# Side-chain swaps in a minibinder against a PD(D/E)XK endonuclease domain

The target was a PD(D/E)XK endonuclease domain-containing protein from Halobacteriales.

Target sequence: METHRKGDLTEAIVIAELTKREVPVSIPFGDNERYDIVVETPRGGLLRTQIKTGWLNDGTIRVKGHSQHTNSTGNTDKLYDSADVDYFIAYCHELETMYWINEDGFDSSIRLRVEEPKQVKSSINWAGEYEFDASWPPG

Starting minibinder sequence: SEEERRALERLERRIEEFERRAPPAPPGDPEVVIVVKALYEDGRFGKSIPVRTMPESQARELEEELEKEGYLVVVVPLEPQ

Backbone model:
Amino acid sequence: METHRKGDLTEAIVIAELTKREVPVSIPFGDNERYDIVVETPRGGLLRTQIKTGWLNDGTIRVKGHSQHTNSTGNTDKLYDSADVDYFIAYCHELETMYWINEDGFDSSIRLRVEEPKQVKSSINWAGEYEFDASWPPG
Amino acid sequence: SEEERRALERLERRIEEFERRAPPAPPGDPEVVIVVKALYEDGRFGKSIPVRTMPESQARELEEELEKEGYLVVVVPLEPQ
């Protein structure tokens, strides 16, 4: 499957999985939105959510934010405004699992660990804590 | 965009046409979620993703038809009993 088509597949799978869980999903019309969907919490909150493919490598799932946000070494310092997106949903095809990630939780990318690291680390984002079924709804 | 609106309308009518002629599902046919990405006239996928819940046998038939027409289709089973 071509890489750009994998993103389309990811979106379709995530929306199907949210529908299965009876999470109301709205898909915005228009070409200039910064988020992919709006999801409704059980209390009626509306969350602007971007869908990402999570890439499994070496015991972690990597989820990239916007590359322009992390391009501080160039002449462009574009900030991704948190007022545009509230959360990310990442789907890892290899693990068939979707993850719920606060937009404020990382600058350019986040790694969700699924296997014990070879060395002790002081700051580990364990994938199990981010699984959609474990962390939804927020707050 | 006008292109996305046309693509969505085309897909919704196509799905409604299928639903009008679909035979009744057999007893015990489980429900599934079917998701389809809209298709622009030039073959690119649109952003609009109509979602349906329908009996599995109907969803698989629709999936086959739409894939022949170039759509990207995902079918996710609801948990079996």
């Amino acid at each position: 499957m071509e890489t750009h088509r994998k993103g389309d597949l990811t979106e379709a799978i995530v929306i199907a999985e949210l529908t299965k869980r009876e999470v109301p999903v709205s898909i915005p019309f228009g070409d200039n939105e910064r988020y992919d969907i709006v999801v409704e919490t059980p209390r009626g909150g509306l969350l602007r959510t971007q869908i990402k493919t999570g890439w499994l490598n070496d015991g972690t799932i990597r989820v990239k934010g916007h590359s322009q946000h992390t391009n501080s070494t160039g002449n462009t310092d574009k900030l991704y405004d948190s007022a545009d997106v509230d959360y990310f949903i990442a789907y890892c095809h290899e693990l068939e699992t979707m993850y719920w990630i606060n937009e404020d939780g990382f600058d350019s990318s986040i790694r969700l660990r699924v296997e014990e690291p070879k060395q002790v680390k002081s700051s580990i984002n364990w994938a199990g804590e981010y699984e959609f079924d474990a962390s939804w709804p927020p707050g | 965009s006008e292109e996305e609106r046309r693509a969505l309308e085309r897909l919704e009518r196509r799905i409604e046409e299928f639903e009008r002629r679909a035979p009744p599902a057999p007893p015990g046919d489980p429900e599934v979620v079917i998701v389809v990405k809209a298709l622009y006239e030039d073959g690119r996928f649109g952003k609009s993703i109509p979602v349906r819940t329908m009996p599995e046998s109907q969803a698989r038939e629709l999936e086959e038809e739409l894939e022949k027409e170039g759509y990207l289709v995902v079918v996710v089973p609801l948990e079996p009993q």

All structures here were computed, and each reported effect on binding was a computational prediction, not an experimental measurement.

Step 1. The starting design received V35A/E69K. Binder Val35, on the first strand, rested against the target's helical Ala12 and Ala16, while Glu69, on the binder's second helix, had no steady target contact. The pair was strongly favored by the calculation and became the current lead. Ala35 only grazed those alanines, binder Ile49 gained contact with target Ala12, and binder Glu79 lost its packing and salt bridge with target Lys20. A smaller residue 35 may have let the strands settle closer, though neither swap was tested alone.

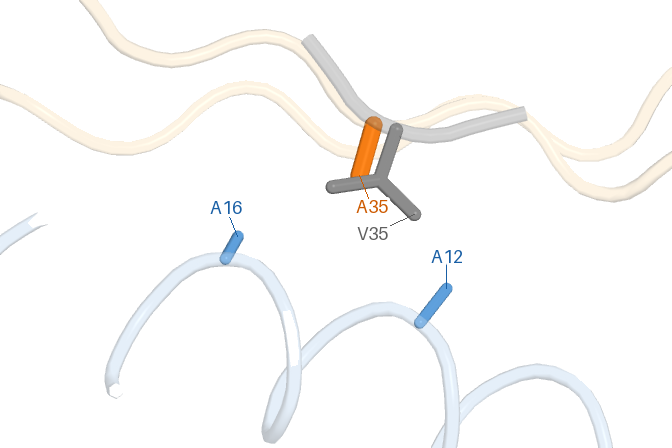
V35A beside target Ala12 and Ala16, with the old side chain in gray, the new one in orange and target residues in blue. The close-ups each come from a single predicted structure, whose polar contacts are dashed; the text follows the consensus of the predictions, so the two can differ.

Step 2. V74G removed a third-strand side chain that lay against target Ala12 and Ile13. Binding was predicted to weaken sharply, and the swap was dropped. Gly74 made only glancing contact with target Ala12, Ile13 and Ala16. Glycine probably left a hollow in the nonpolar interface and may also have loosened the strand.

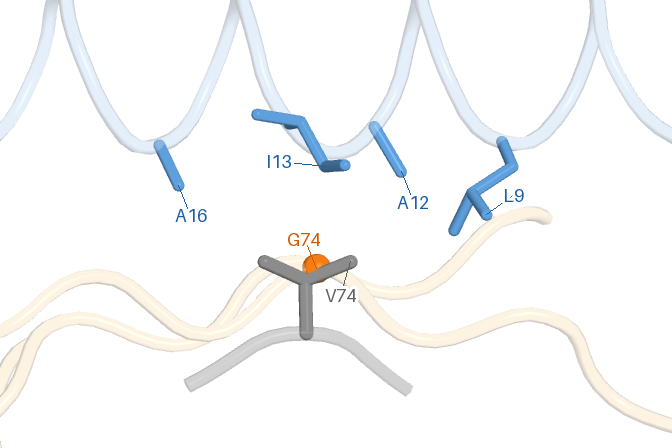
V74G with target Leu9, Ala12, Ile13 and Ala16.

Step 3. L72F/L78Y put aromatic rings in place of two binder leucines. Leu72, on the third strand, touched target Asp8 and Leu9, and Leu78, in a loop, brushed target Lys20. The combination was predicted to be very damaging, so the current lead stood. No reliable bound arrangement emerged. Crowding by a ring was plausible, but the two effects could not be separated.

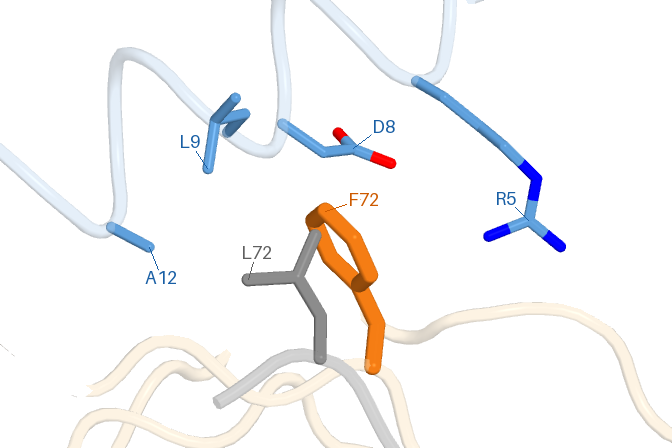
L72F among target Arg5, Asp8, Leu9 and Ala12.

Step 4. Next came I49Y/L72I. Binder Ile49, on the second strand, nestled among target Glu11, Ala12, Ile15 and Ile27, while binder Leu72 met target Asp8 and Leu9. The calculation heavily disfavored the pair, and it was set aside. The variant could not be placed on the target with confidence. Tyrosine added bulk and a hydroxyl whereas isoleucine only rearranged leucine's atoms, making I49Y the likelier cause.

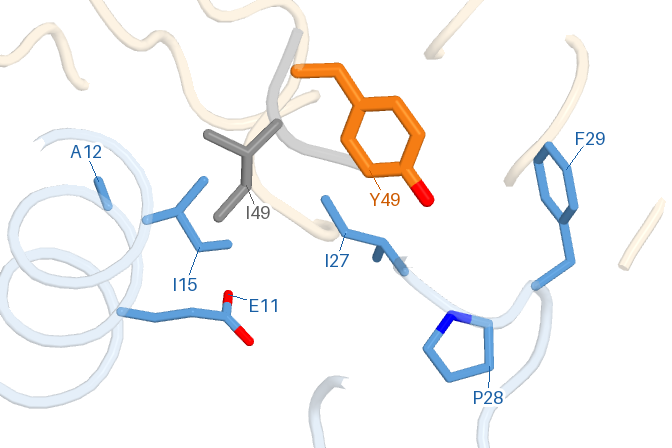
I49Y with target Glu11, Ala12, Ile15, Ile27, Pro28 and Phe29.

Step 5. A35L/K37R changed binder Ala35, which skimmed target Ala12 and Ala16, and the loop residue Lys37, which formed salt bridges with target Asp8 and Glu11. These swaps were expected to reduce affinity greatly and were not kept. The modelled complex was too uncertain to interpret. Because arginine preserved the positive charge, an oversized residue 35 was the simpler explanation, although arginine's different shape could also have mattered.

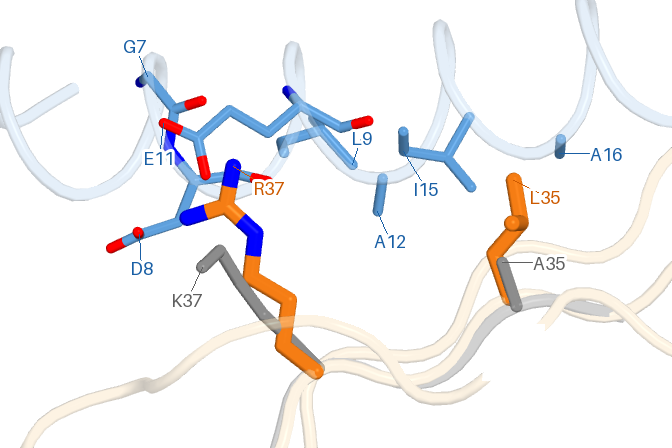
A35L/K37R laid onto the earlier design's pose, near target Asp8, Glu11, Ala12 and Ala16.

Step 6. L72M exchanged the binder leucine next to target Asp8 and Leu9 for a longer, unbranched side chain. It was predicted to weaken binding severely, leaving the current lead unchanged. No dependable contacts could be assigned. Since methionine is also nonpolar, the result suggested that shape mattered here as well as hydrophobicity.

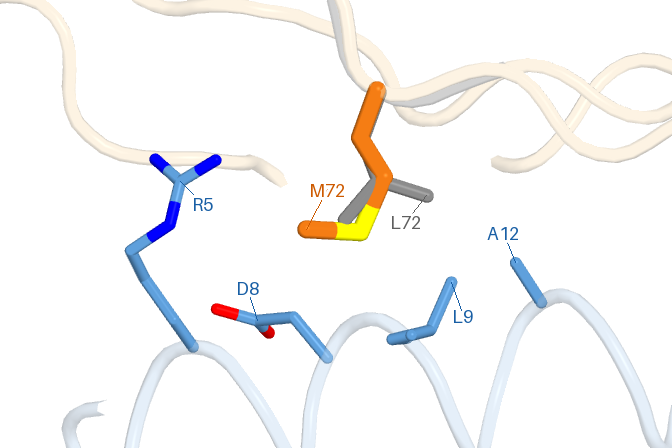
L72M beside target Arg5, Asp8, Leu9 and Ala12.

Step 7. With L72H, the same leucine facing target Asp8 and Leu9 became a polar ring. The calculation strongly disfavored histidine, and it was discarded. The binder's position was left unresolved, but a flat, polar group was probably a poor substitute for a branched hydrocarbon against target Leu9.

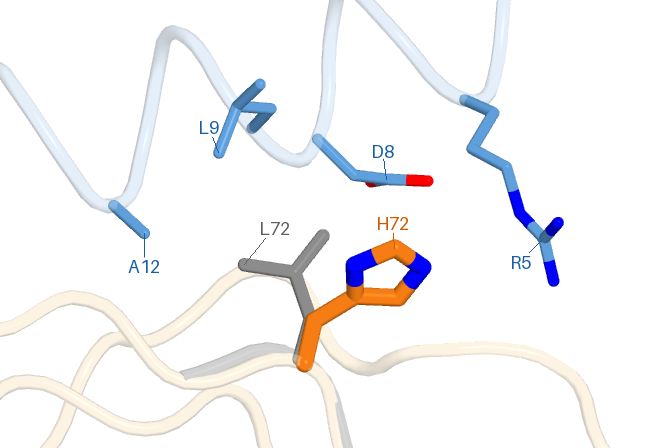
L72H overlaid on the earlier design's pose, with target Arg5, Asp8, Leu9 and Ala12.

Step 8. I49Q introduced an amide where binder Ile49 contacted target Glu11, Ala12, Ile15 and Ile27. A large reduction in affinity was expected, so isoleucine stayed. The prediction settled on no convincing complex. Glutamine needs hydrogen-bond partners when buried, and this largely nonpolar patch likely offered too few.

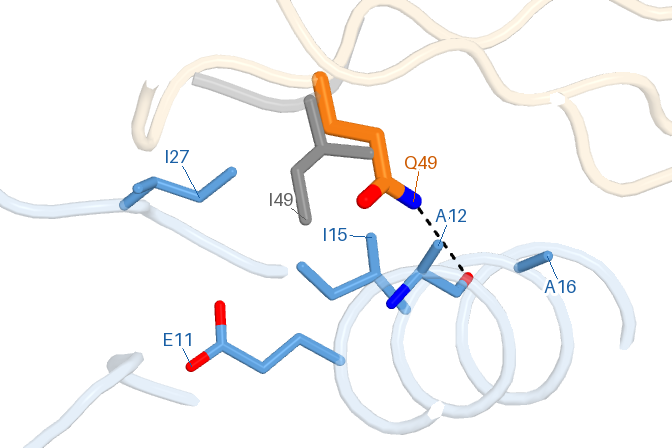
I49Q among target Glu11, Ala12, Ile15, Ala16 and Ile27.

Step 9. In a binder loop, F45P replaced a phenylalanine that leaned on target Asp8. This swap was predicted to be highly damaging and went no further. There was no trustworthy bound structure to inspect. Losing the ring's broad surface may have been costly, as may proline's restriction of the loop backbone.

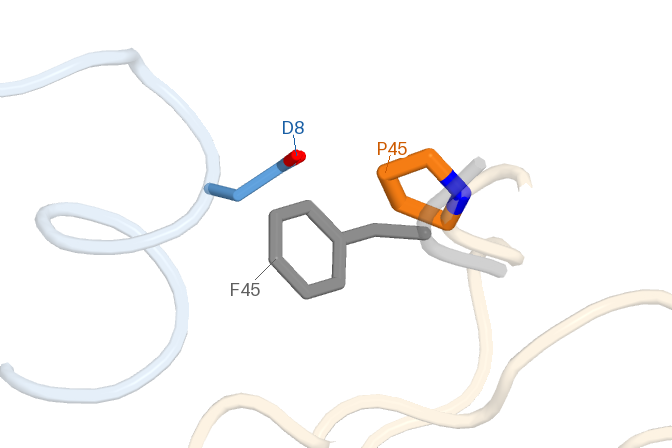
F45P next to target Asp8.

Step 10. L72I was tried alone, moving the branch point of the binder side chain that touched target Asp8 and Leu9. It was predicted to strengthen binding and joined V35A/E69K in the current lead. Ile72 kept the same partners, and binder Ala35 now sat more firmly against target Ala16. Isoleucine branches next to the backbone, a shape that suits strands, so it may have steadied the binding face. The result also pointed to tyrosine as the trouble in step 4.

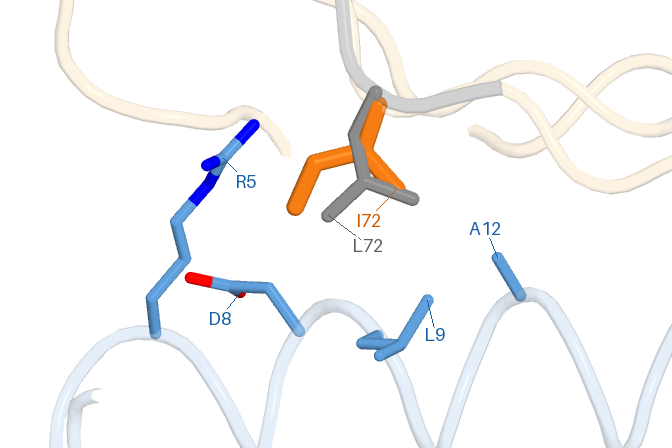
L72I with target Arg5, Asp8, Leu9 and Ala12.

Step 11. V51Y enlarged a second-strand valine that touched target Thr19. The swap was expected to reduce affinity substantially and was rejected. Its contacts could not be modelled reliably, though the ring may have been too large for the space beside the target helix.

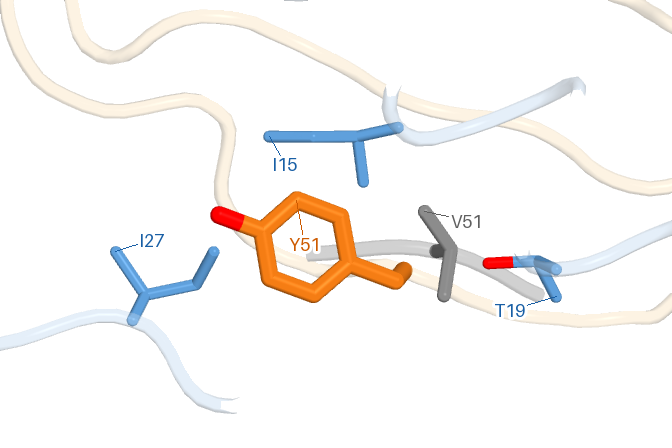
V51Y near target Ile15, Thr19 and Ile27.

Step 12. V51M replaced that same valine beside target Thr19 with a flexible, nonpolar chain. The calculation disfavored it by a wide margin, and Val51 remained. Again the bound arrangement was uncertain. Taken with the tyrosine result, this suggested that the position needed a short, branched residue, whether for fit or for support of the strand.

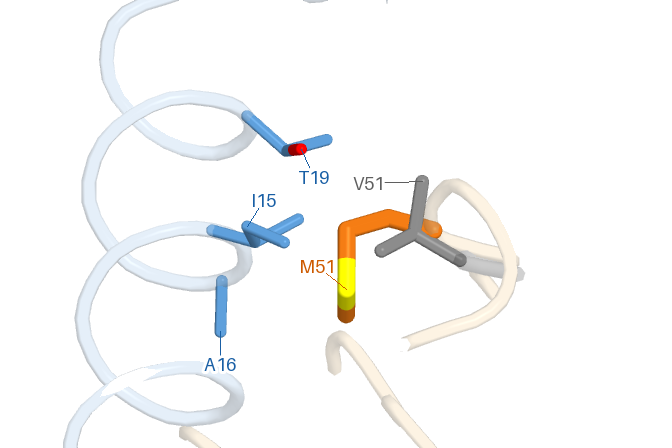
V51M near target Ile15, Ala16 and Thr19.

Step 13. I49Y/L78V altered binder Ile49, seated against target Glu11, Ala12, Ile15 and Ile27, and binder Leu78, in faint contact with target Lys20. Much weaker binding was predicted, and neither swap was retained. No credible placement was found. L78V could not be judged separately, but tyrosine at 49 had now appeared in two poorly ranked pairs, consistent with a patch too tight for it.

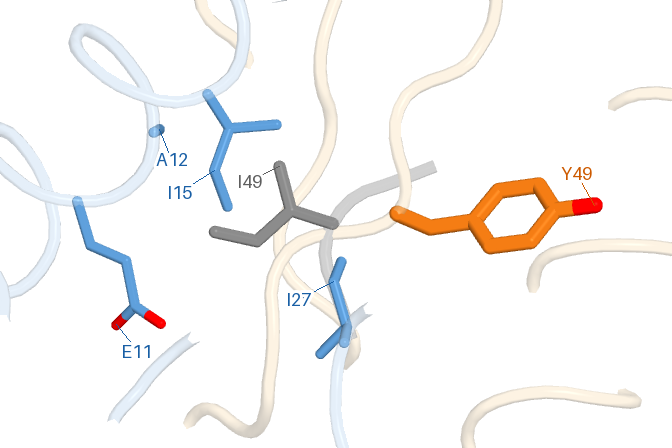
I49Y beside target Glu11, Ala12, Ile15 and Ile27.

Step 14. S48V/I49V placed two valines side by side in the binder. The loop residue Ser48 had just reached target Ile27, and Ile49 had covered target Glu11, Ala12, Ile15 and Ile27. The pair was predicted to weaken binding, so the current lead held. Val48 still only brushed Ile27, while Val49 kept Ala12 and Ile15 but lost Glu11 and Ile27. The shorter reach at 49 probably explained the decline, although Val48 could have contributed.

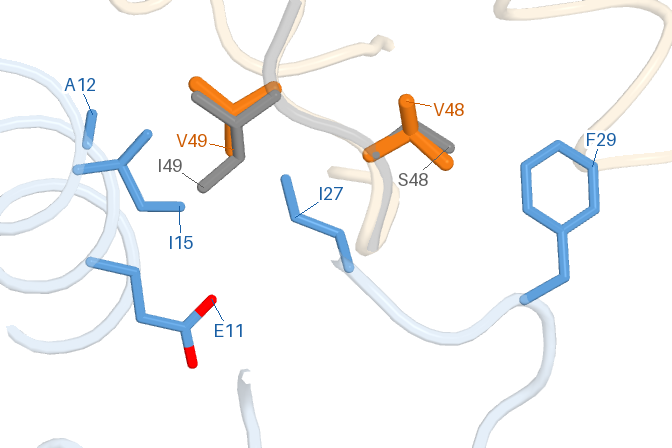
S48V/I49V with target Glu11, Ala12, Ile15, Ile27 and Phe29.

Step 15. A35F/I49F substituted phenylalanine for binder Ala35, which met target Ala16, and for binder Ile49, which met target Glu11, Ala12, Ile15 and Ile27. The variant was predicted to be severely damaging to binding and was abandoned. It yielded no well-defined complex. Either ring, or both, might have propped the strands away from the target helix.

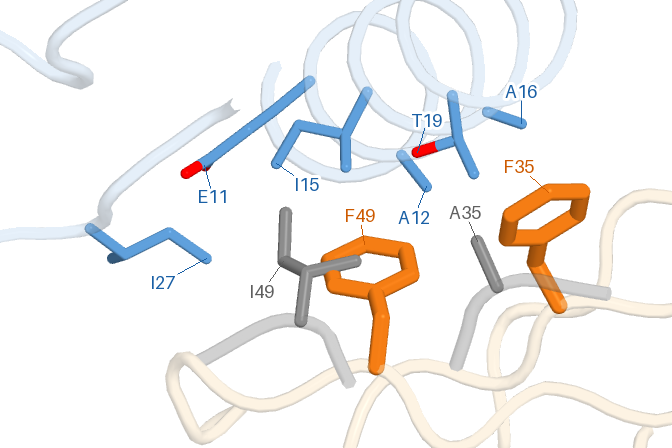
A35F/I49F among target Glu11, Ala12, Ile15, Ala16, Thr19 and Ile27.

Step 16. On the third strand, V76N turned a valine touching target Ala16 into a polar residue of similar size. The calculation came out strongly against it, and valine was kept. The new contacts remained unclear. Asparagine is less suited to strands and to nonpolar neighbors than valine, and either property could have been responsible.

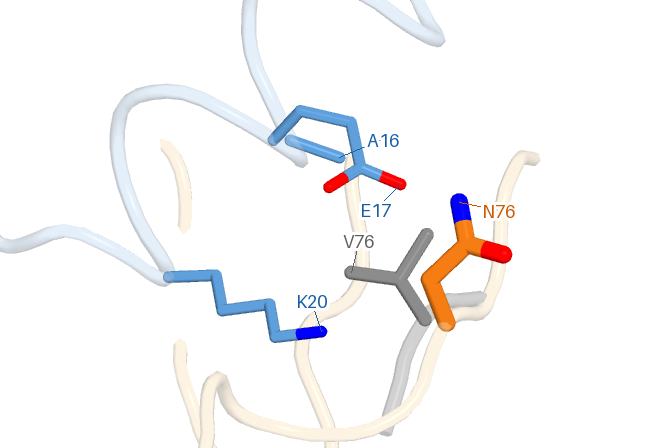
V76N laid onto the earlier design's pose, with target Ala16, Glu17 and Lys20.

Step 17. V32A trimmed a first-strand valine that had no lasting contact with the target. The swap was expected to enhance affinity and was carried into the current lead. Ala32 made no steady contact either, but binder Val76 gained target Glu17 and Lys20 as partners, while binder Val51 lost touch with target Thr19. Direct contacts did not explain the gain, which may have come from a small shift in how the strands sat.

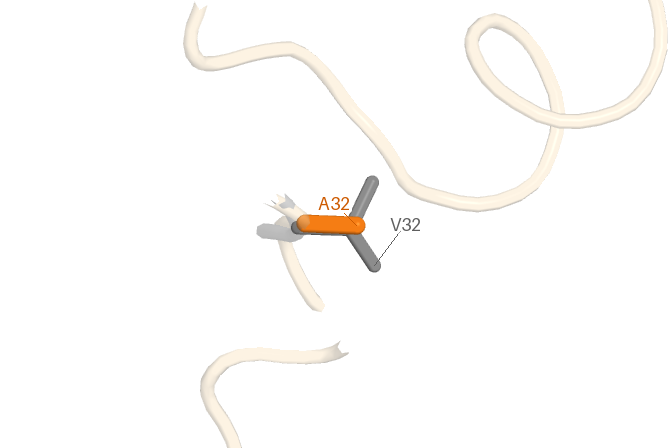
V32A, with no target residue close enough to be drawn.

Step 18. V76N was repeated in this new background, where binder Val76 lay against target Ala16, Glu17 and Lys20. It was again predicted to weaken binding greatly and was not adopted. The binder could not be positioned with any certainty. Despite the charged neighbors, this site seemed to call for a nonpolar, strand-forming residue, perhaps because glutamate and lysine have hydrocarbon stems to lean on.

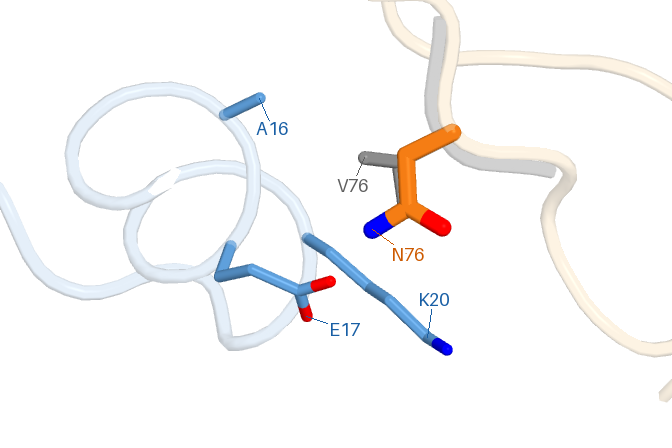
V76N superimposed on the earlier design's pose, beside target Ala16, Glu17 and Lys20.

Step 19. F45L/I72L put leucine at two binder positions. Phe45 by now touched target Arg5 and Asp8, and Ile72 touched target Arg5, Asp8 and Leu9. The calculation strongly disfavored the pair. Both leucines lost Arg5 while keeping the other partners, and binder Ala35 lost its packing against target Ala16. Binder Val51 regained target Thr19, and the backbone of binder Pro77 formed a hydrogen bond to target Lys20. Those gains apparently did not offset the lost packing, though the cost could not be assigned to either swap alone.

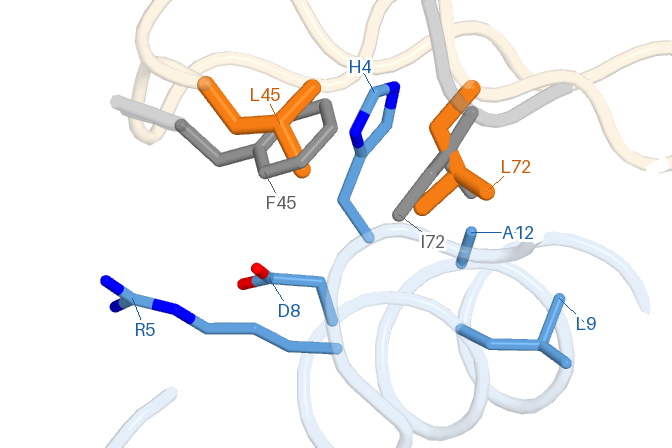
F45L/I72L with target His4, Arg5, Asp8, Leu9 and Ala12.

The best design overall was the one from step 17, carrying V32A/V35A/E69K/L72I. It was predicted to bind far more strongly than the start, and its interface was modelled with confidence.

Final sequence: SEEERRALERLERRIEEFERRAPPAPPGDPEAVIAVKALYEDGRFGKSIPVRTMPESQARELEEELEKKGYIVVVVPLEPQ

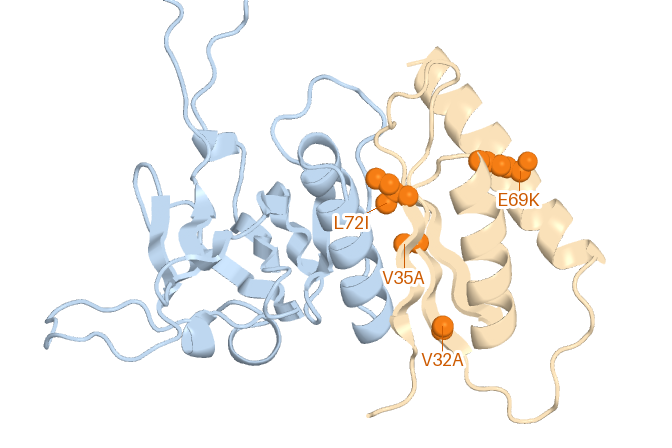
The whole final complex, with the target in pale blue, the binder in pale orange and side chains that differ from the start as orange spheres.

For this target, the predictions favored strands that laid compact, nonpolar side chains along the helical surface from Arg5 to Lys20. Isoleucine was preferred at binder position 49, spanning target Glu11, Ala12, Ile15 and Ile27, and at 72, against target Arg5, Asp8 and Leu9. Valine suited position 74, over target Ala12 and Ile13, and position 76, by target Ala16, Glu17 and Lys20. It also outranked larger residues at 51. Opposite target Ala16, the best designs had a small alanine at 35, although that position was only ever changed alongside another. Alanine was also favored at 32, outside the direct interface.

Around this core, the best design kept binder Lys37 paired with the target's acidic Asp8 and Glu11, and the ring of binder Phe45 against target Arg5 and Asp8. Binder Leu78 touched target Lys20. Binder Val33 met target Ala16, Thr19 and Lys20, and binder Lys47 hydrogen-bonded to the backbone of target Gly30, but neither of these two was varied.

The predictions argued against polar residues at binder positions 49, 72 and 76, methionine at 51 or 72, tyrosine at 51, glycine at 74 and proline at 45. Paired swaps also cautioned against bulk at 35, aromatic rings at 49 or 72, and shortening Ile49. Across the binding face, close fit and branching near the backbone appeared to count for more than added size.